The target was a DUF6795 domain-containing protein from Teredinibacter turnerae.

Target sequence: MLFIKNPPPTSYVISSPLSGLLQKDGKPLPKTKIIRRLRWNSNEDGIEQEFYSDENGYFDLPAHEETLEIPALVQFVAKTDLYAIIDGERDQFWFSSKMDKDMDSEFESTPLGVVCDLESEEFGVNINGGLCLTKCVWENMPKEDDPNVP

Starting minibinder sequence: MLSAREAWEEGAEALLERLAALSGGRGPFDEDEVLSQYFYAPDHFVDDRDPDMPPPVYSDEELEAYLQ

Here is the predicted structure of the unmutated complex.
């Protein structure tokens, strides 16, 4: 007779660290509020976190990890939304989903030289089975000719 | 070309067949429980911005661990 065991608690990276430069029309946005909304299995309503760009427009979002007991056949999913608060309104510049628990899986590799311009056209790329819709560019990001999600 | 849901449904049939093969035939696993776990993410995490989440790929080791 088969019994389904409780899975051991395992560390999952919900959102990997992301540091970059926040801009609007090529001008750095200093001291700008950034909202990071995180959703994942067992917390589908999610949480929101507040960060600020520095005096030069740079932001530094730390990793968010959770210890979870996800049943063996359940697909892990974590979603990250990033918004800049401009004149009291949210301006979304990032959406990613990741289905891999490991750090940096939503980027393929650690992103370097990240620049996010709020006036950029959002584009999409699929990375490790997840979707990234972003106004950001970074070194060695996957090259896509199609801005639409497959 | 399969829709996202059709890919998940094909994956469900394949998963049950793989579990049957690994367990030595029908029956030491609960098919309803397997499918409830398998379909959890697409049934609960539909998002307008990411509607076409692909089905998971399990290793034989993962499935053998599930059966123990």

All structures and binding outcomes described here were computed, not measured.

## Variant Q68K

Scored against the target, Q68K gave essentially no change in predicted affinity. The binder's C-terminal Q68 had only grazed target K5, and the lysine made no persistent contact. With so little to lose at this position, the added charge appeared to matter little. The starting design was kept.

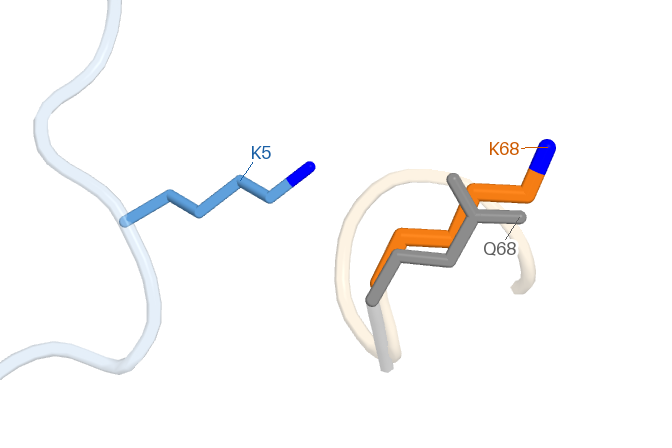
Close-up of Q68K near target K5, with the old side chain in gray, the new one in orange and target residues in blue. Each close-up shows one of several predicted models, with close polar atoms joined by dashes; the description keeps to bonds found in a majority of the models.

## Variant R49V

In mutant R49V, modelled target binding was diminished. From a binder loop, R49 had lain against target F95 and L133, hydrogen-bonded to Q92 and formed a salt bridge with E122. Valine, short and uncharged, touched only target V77, and the binder shifted. Binder D48 picked up target K79 and F95, but binder F45 lost target W40, E44 and its backbone hydrogen bond to K79. The new contacts apparently did not compensate, and the mutation was dropped.

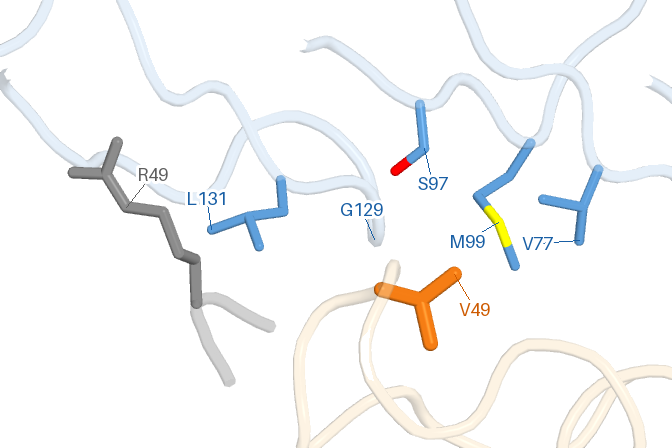
Close-up of R49V, with the old binder laid onto the new pose and target V77, S97, M99, G129 and L131 drawn.

## Variant Y66F

As far as predicted binding went, Y66F was neutral. Y66, in the binder's third helix, had rested against target L73. Phenylalanine kept that contact and added target A72, suggesting that the ring served this nonpolar patch without needing the hydroxyl. Tyrosine stayed.

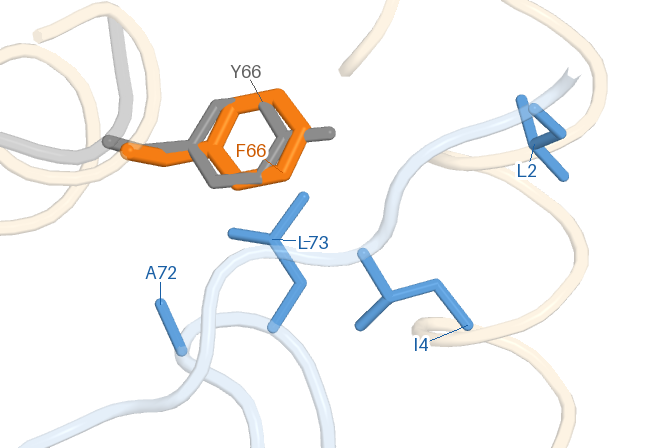
Close-up of Y66F with target L2, I4, A72 and L73.

## Variant D52N

With D52N in place, the binder was predicted to match the best design so far. Neither side chain at this loop position made lasting contact with the target, which probably explained why removing the charge had little effect. The mutation was not kept.

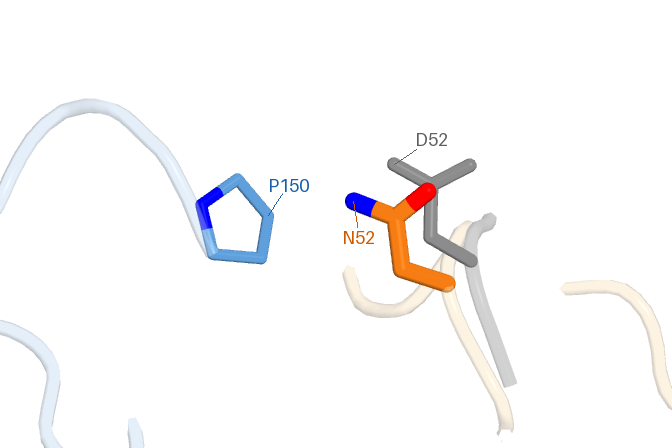
Close-up of D52N with target P150.

## Variant R49K

The model indicated largely unaltered binding for R49K. Lysine gave up the hydrogen bond to target Q92 but retained F95, L133 and the salt bridge with E122. Like arginine, it offered a long hydrocarbon stem for the nonpolar residues and a positive tip for the glutamate, so the Q92 bond appeared dispensable. Arginine remained in the design.

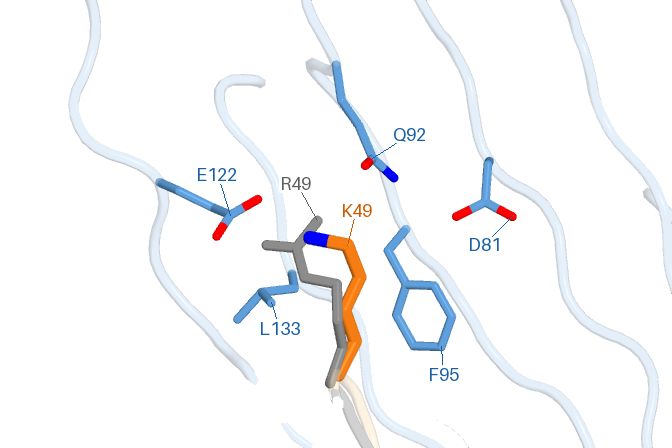
Close-up of R49K with target D81, Q92, F95, E122 and L133.

## Variant Y38I

Y38I showed a loss in predicted affinity and was discarded. Both tyrosine and isoleucine at this position in the binder's second helix only brushed target L73, so the contacts did not explain the loss. A β-branched side chain may have suited the helix less well.

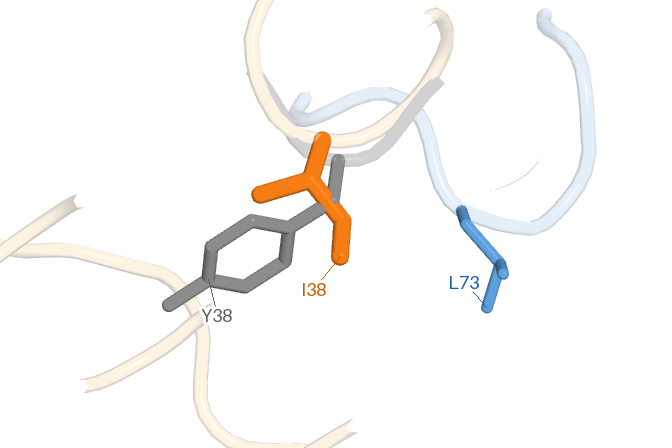
Close-up of Y38I with target L73.

## Variant P28A

Mutant P28A preserved modelled binding. This binder loop position had no stable contact with the target as either proline or alanine. A backbone hydrogen bond appeared elsewhere, between binder Y66 and target K5, without a clear benefit. The starting design remained the best so far.

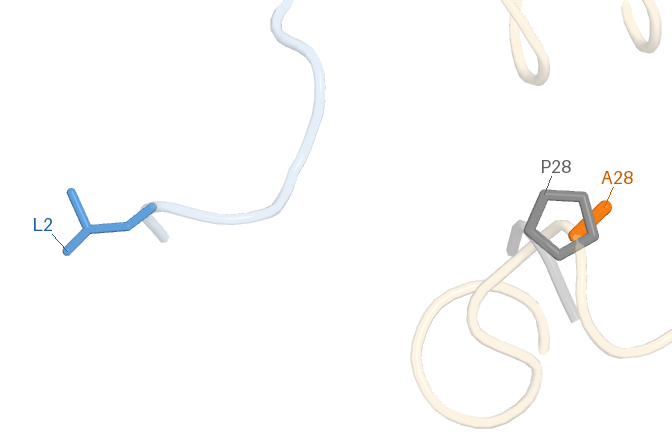
Close-up of P28A with target L2.

## Variant R49M

R49M was predicted to be detrimental to binding. Methionine lost all of arginine's partners and touched target M99 instead. As with valine, the binder shifted and its D48 engaged target K79 and F95. Binder F45 lost target W40 and the hydrogen bond to K79, while binder D47 lost its salt bridge with target R39. Since lysine had been tolerated, length alone seemed insufficient without a positive charge. The mutation was dropped.

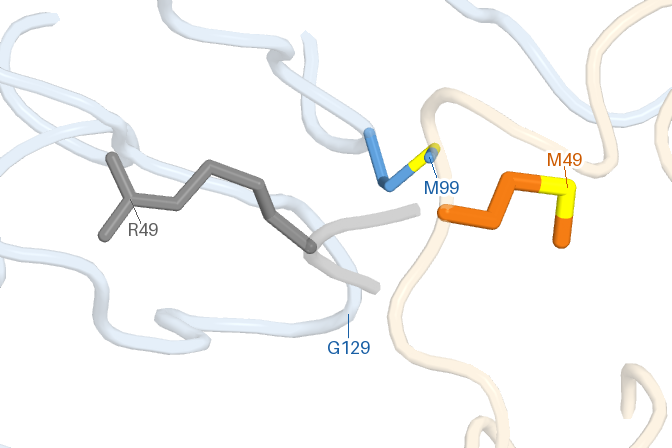
Close-up of R49M, with the old binder laid onto the new pose and target M99 and G129 drawn.

## Variant Q37R

With Q37R, the binder outperformed the best design so far in predicted binding. Q37, in the second helix, had contacted target P71, L73 and V74 and hydrogen-bonded to the L73 backbone. Arginine kept L73 and V74, let go of P71 and bonded to the A72 backbone instead. Binder Y40 also gained contact with target N41 and a hydrogen bond to the S42 backbone. Arginine's reach may have seated the helix better against these target loops. Q37R was carried forward.

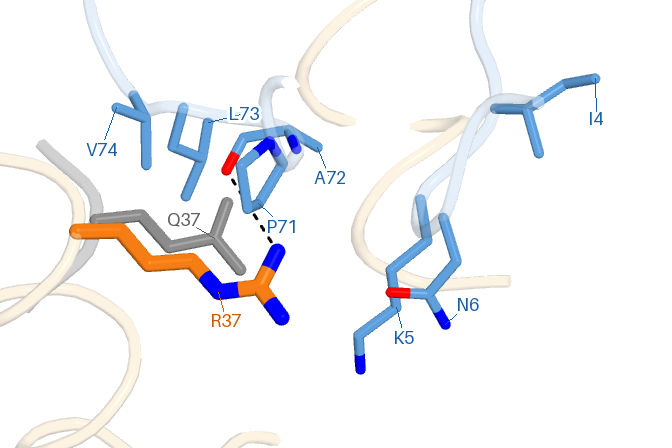
Close-up of Q37R with target I4, K5, N6, P71, A72, L73 and V74.

## Variant D47E

The model gave severely impaired binding for D47E. In the Q37R design, binder loop residue D47 had formed salt bridges with target R39 and K79 and touched F95. With glutamate, the binder could not be placed reliably, so no new contacts could be read. The charge was unchanged, which suggested that the site or the loop needed aspartate's shorter geometry. D47 was retained.

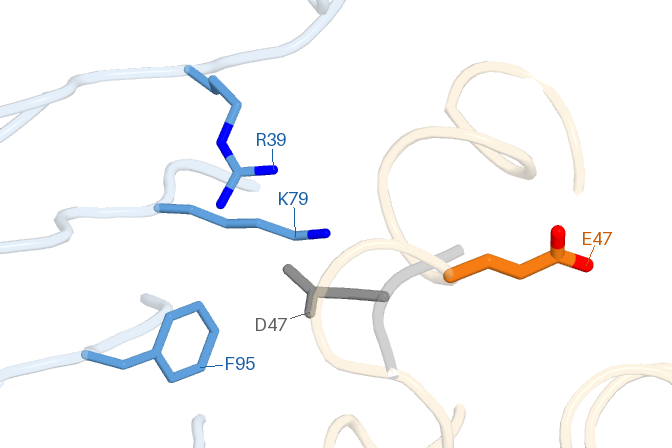
Close-up of D47E with target R39, K79 and F95.

## Variant Y40L

Against the target, Y40L lost predicted affinity. Y40, in the binder's second helix, had contacted target N41 and V74 and hydrogen-bonded to E44 and the S42 backbone. Leucine kept only V74. It could serve the nonpolar part of the site but had no hydroxyl for the polar part, a likely cause of the loss. Tyrosine was kept.

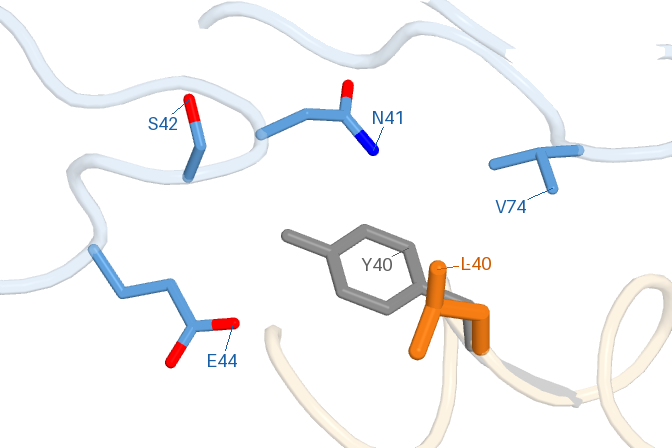
Close-up of Y40L with target N41, S42, E44 and V74.

## Variant F45R

Mutant F45R had weaker modelled binding. F45, also in the second helix, had nestled among target R39, W40, N41, E44, V77 and K79, with a backbone hydrogen bond to K79. Arginine made only glancing contact with K79, and binder D47 lost both its K79 salt bridge and its contact with F95. A flexible cation was probably a poor substitute for an aromatic ring between two positive target residues. The mutation was rejected.

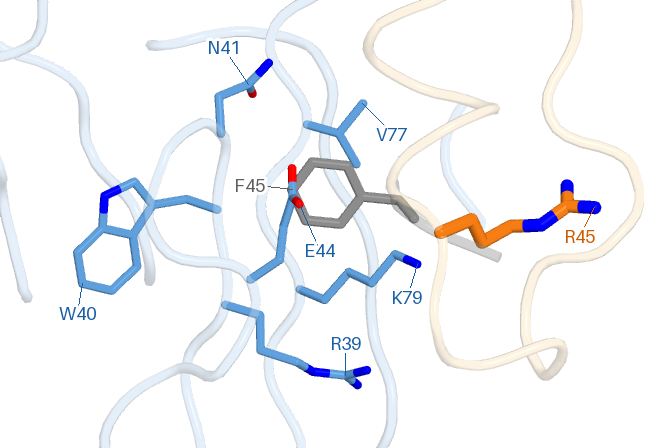
Close-up of F45R with target R39, W40, N41, E44, V77 and K79.

## Variant R49H

For predicted binding, R49H was strongly detrimental. Where arginine had engaged target Q92, F95, E122 and L133, histidine left the model without a dependable binding arrangement. Shorter and mostly uncharged at neutral pH, it fitted the inference that this position needed both reach and positive charge, although that did not explain the severity of the loss. R49 stayed.

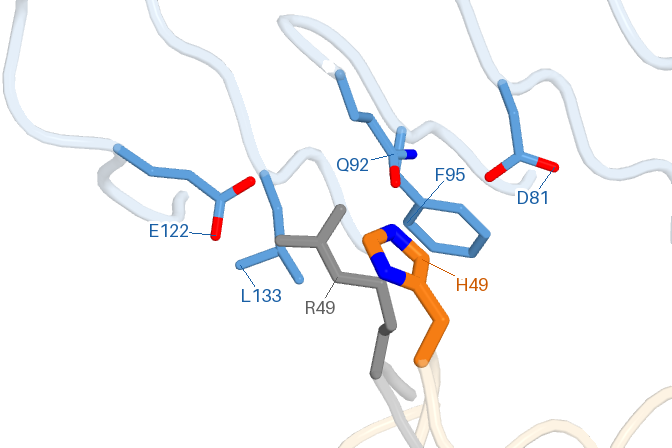
Close-up of R49H with target D81, Q92, F95, E122 and L133.

## Variant D47Y

Carrying D47Y, the binder was predicted to underperform the best design so far. Tyrosine made no sustained target contact, forfeiting the salt bridges with R39 and K79 and the contact with F95. Together with D47E, this pointed to a preference for a short acidic side chain. The mutation was not adopted.

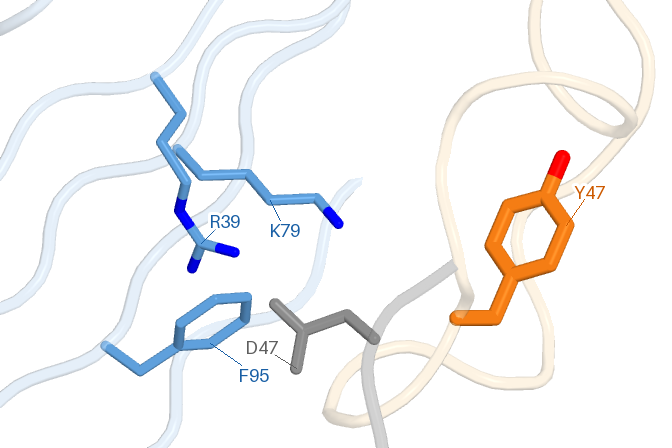
Close-up of D47Y with target R39, K79 and F95.

## Variant R37V

Computed binding was greatly impaired by R37V. Arginine had bonded to the target's A72 backbone and lain along L73 and V74, whereas the valine variant yielded no trustworthy complex. Both glutamine and arginine had offered a long side chain able to donate a hydrogen bond to this loop. Valine could not, and its branching may also have strained the helix. R37 was retained.

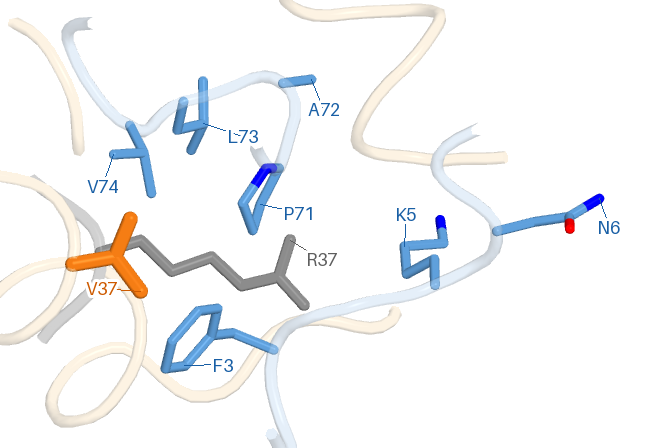
Close-up of R37V with target F3, K5, N6, P71, A72, L73 and V74.

## Variant P42Y

P42Y produced a large gain in predicted affinity. Neither proline nor tyrosine at this position in the second helix held a contact with the target. Elsewhere, binder D50 gained a salt bridge with target K79 and binder P56 met target Q75, while binder D47 lost F95. The effect therefore seemed indirect: replacing proline may have let the helix and the following loop settle more favorably. No other substitution here separated the removal of proline from the addition of tyrosine. P42Y was carried forward with Q37R.

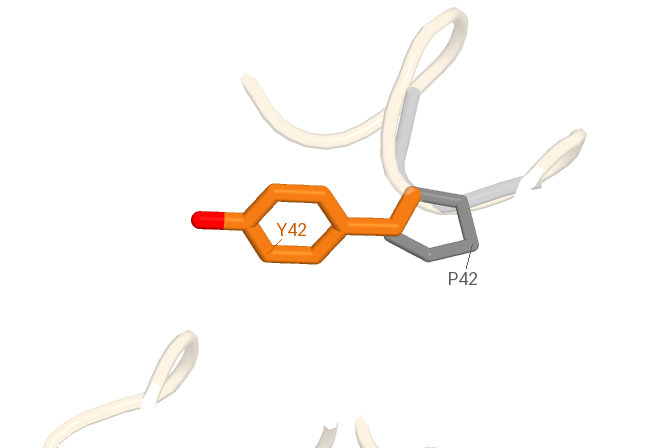
Close-up of P42Y, with no target residue near enough to be drawn.

## Variant D50F

In mutant D50F, predicted binding was preserved. Binder loop residue D50 had formed a salt bridge with target K79, hydrogen-bonded to S97 and touched F95 and L131. Phenylalanine exchanged the polar bonds for a broader contact across target F95, S97, M99, G130 and L131. Binder R37 gained hydrogen bonds to target N6 and the K5 backbone, binder Y38 made a backbone hydrogen bond with target L73, and binder F45 lost target E44. Gains and losses appeared to balance, and aspartate stayed.

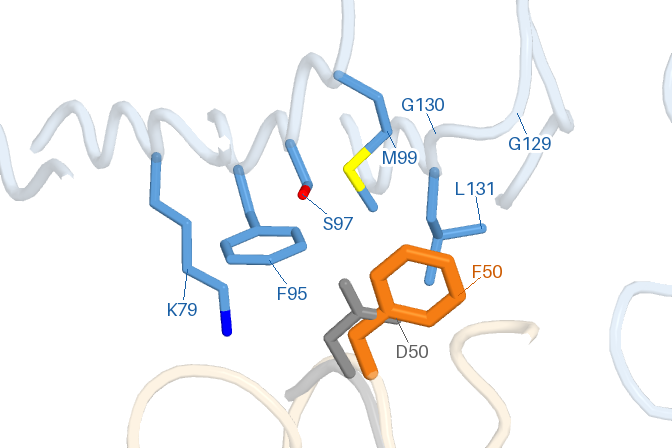
Close-up of D50F with target K79, F95, S97, M99, G129, G130 and L131.

## Variant D50Q

D50Q was neutral for modelled binding. Glutamine kept target F95, L131 and the hydrogen bond to S97 but lacked the K79 salt bridge, and binder M53 lost target V77. As with phenylalanine, that salt bridge appeared nonessential, so it was unlikely to account by itself for the gain from P42Y. The mutation was not carried forward.

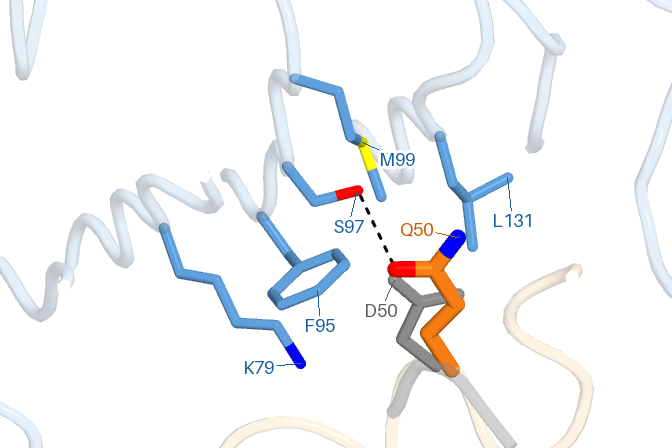
Close-up of D50Q with target K79, F95, S97, M99 and L131.

## Final design and design guidance

The best design overall was Q37R+P42Y, predicted to bind far better than the start, with a confidently modelled interface.

Final sequence: MLSAREAWEEGAEALLERLAALSGGRGPFDEDEVLSRYFYAYDHFVDDRDPDMPPPVYSDEELEAYLQ

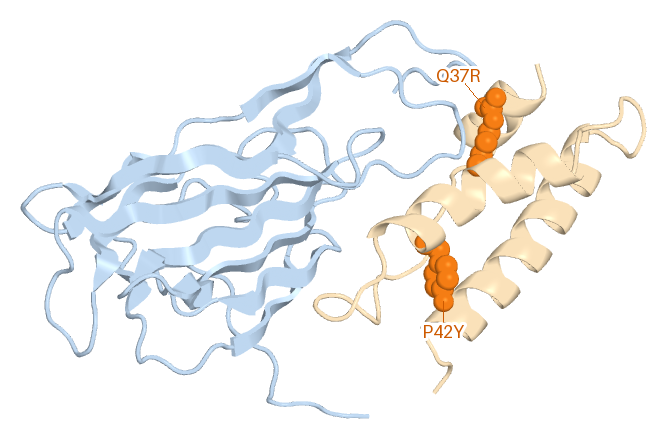
The whole final complex, with the target in pale blue, the binder in pale orange and the side chains that differ from the start as orange spheres.

The predictions favored an interface carried by binder positions 37, 40, 45, 47 and 49. Position 37 called for a long hydrogen-bond donor along the target's A72–V74 loop, with arginine ahead of glutamine. Tyrosine at 40 served both nonpolar target V74 and polar S42 and E44. Phenylalanine at 45 suited the site around target R39, W40, V77 and K79, and aspartate at 47 paired with target R39 and K79. Position 49 needed a long cation, arginine or lysine, to cross target F95 and reach E122.

Two positions with little or no target contact also mattered in the models: tyrosine was strongly preferred to proline at binder position 42, and preferred to isoleucine at 38. Position 50 accepted acidic, amide and aromatic side chains, 66 accepted either aromatic residue tried, and the mutations at 28, 52 and 68 made little difference. Other binder contacts went untested, including V34 and Y58 with target L73, and E61, E62 and A65 with target F3.

The predictions argued against β-branched residues at 37 and 38, an aliphatic replacement at 40, proline at 42, a positive charge at 45, a side chain larger than aspartate at 47 even if acidic, and a short or uncharged residue at 49.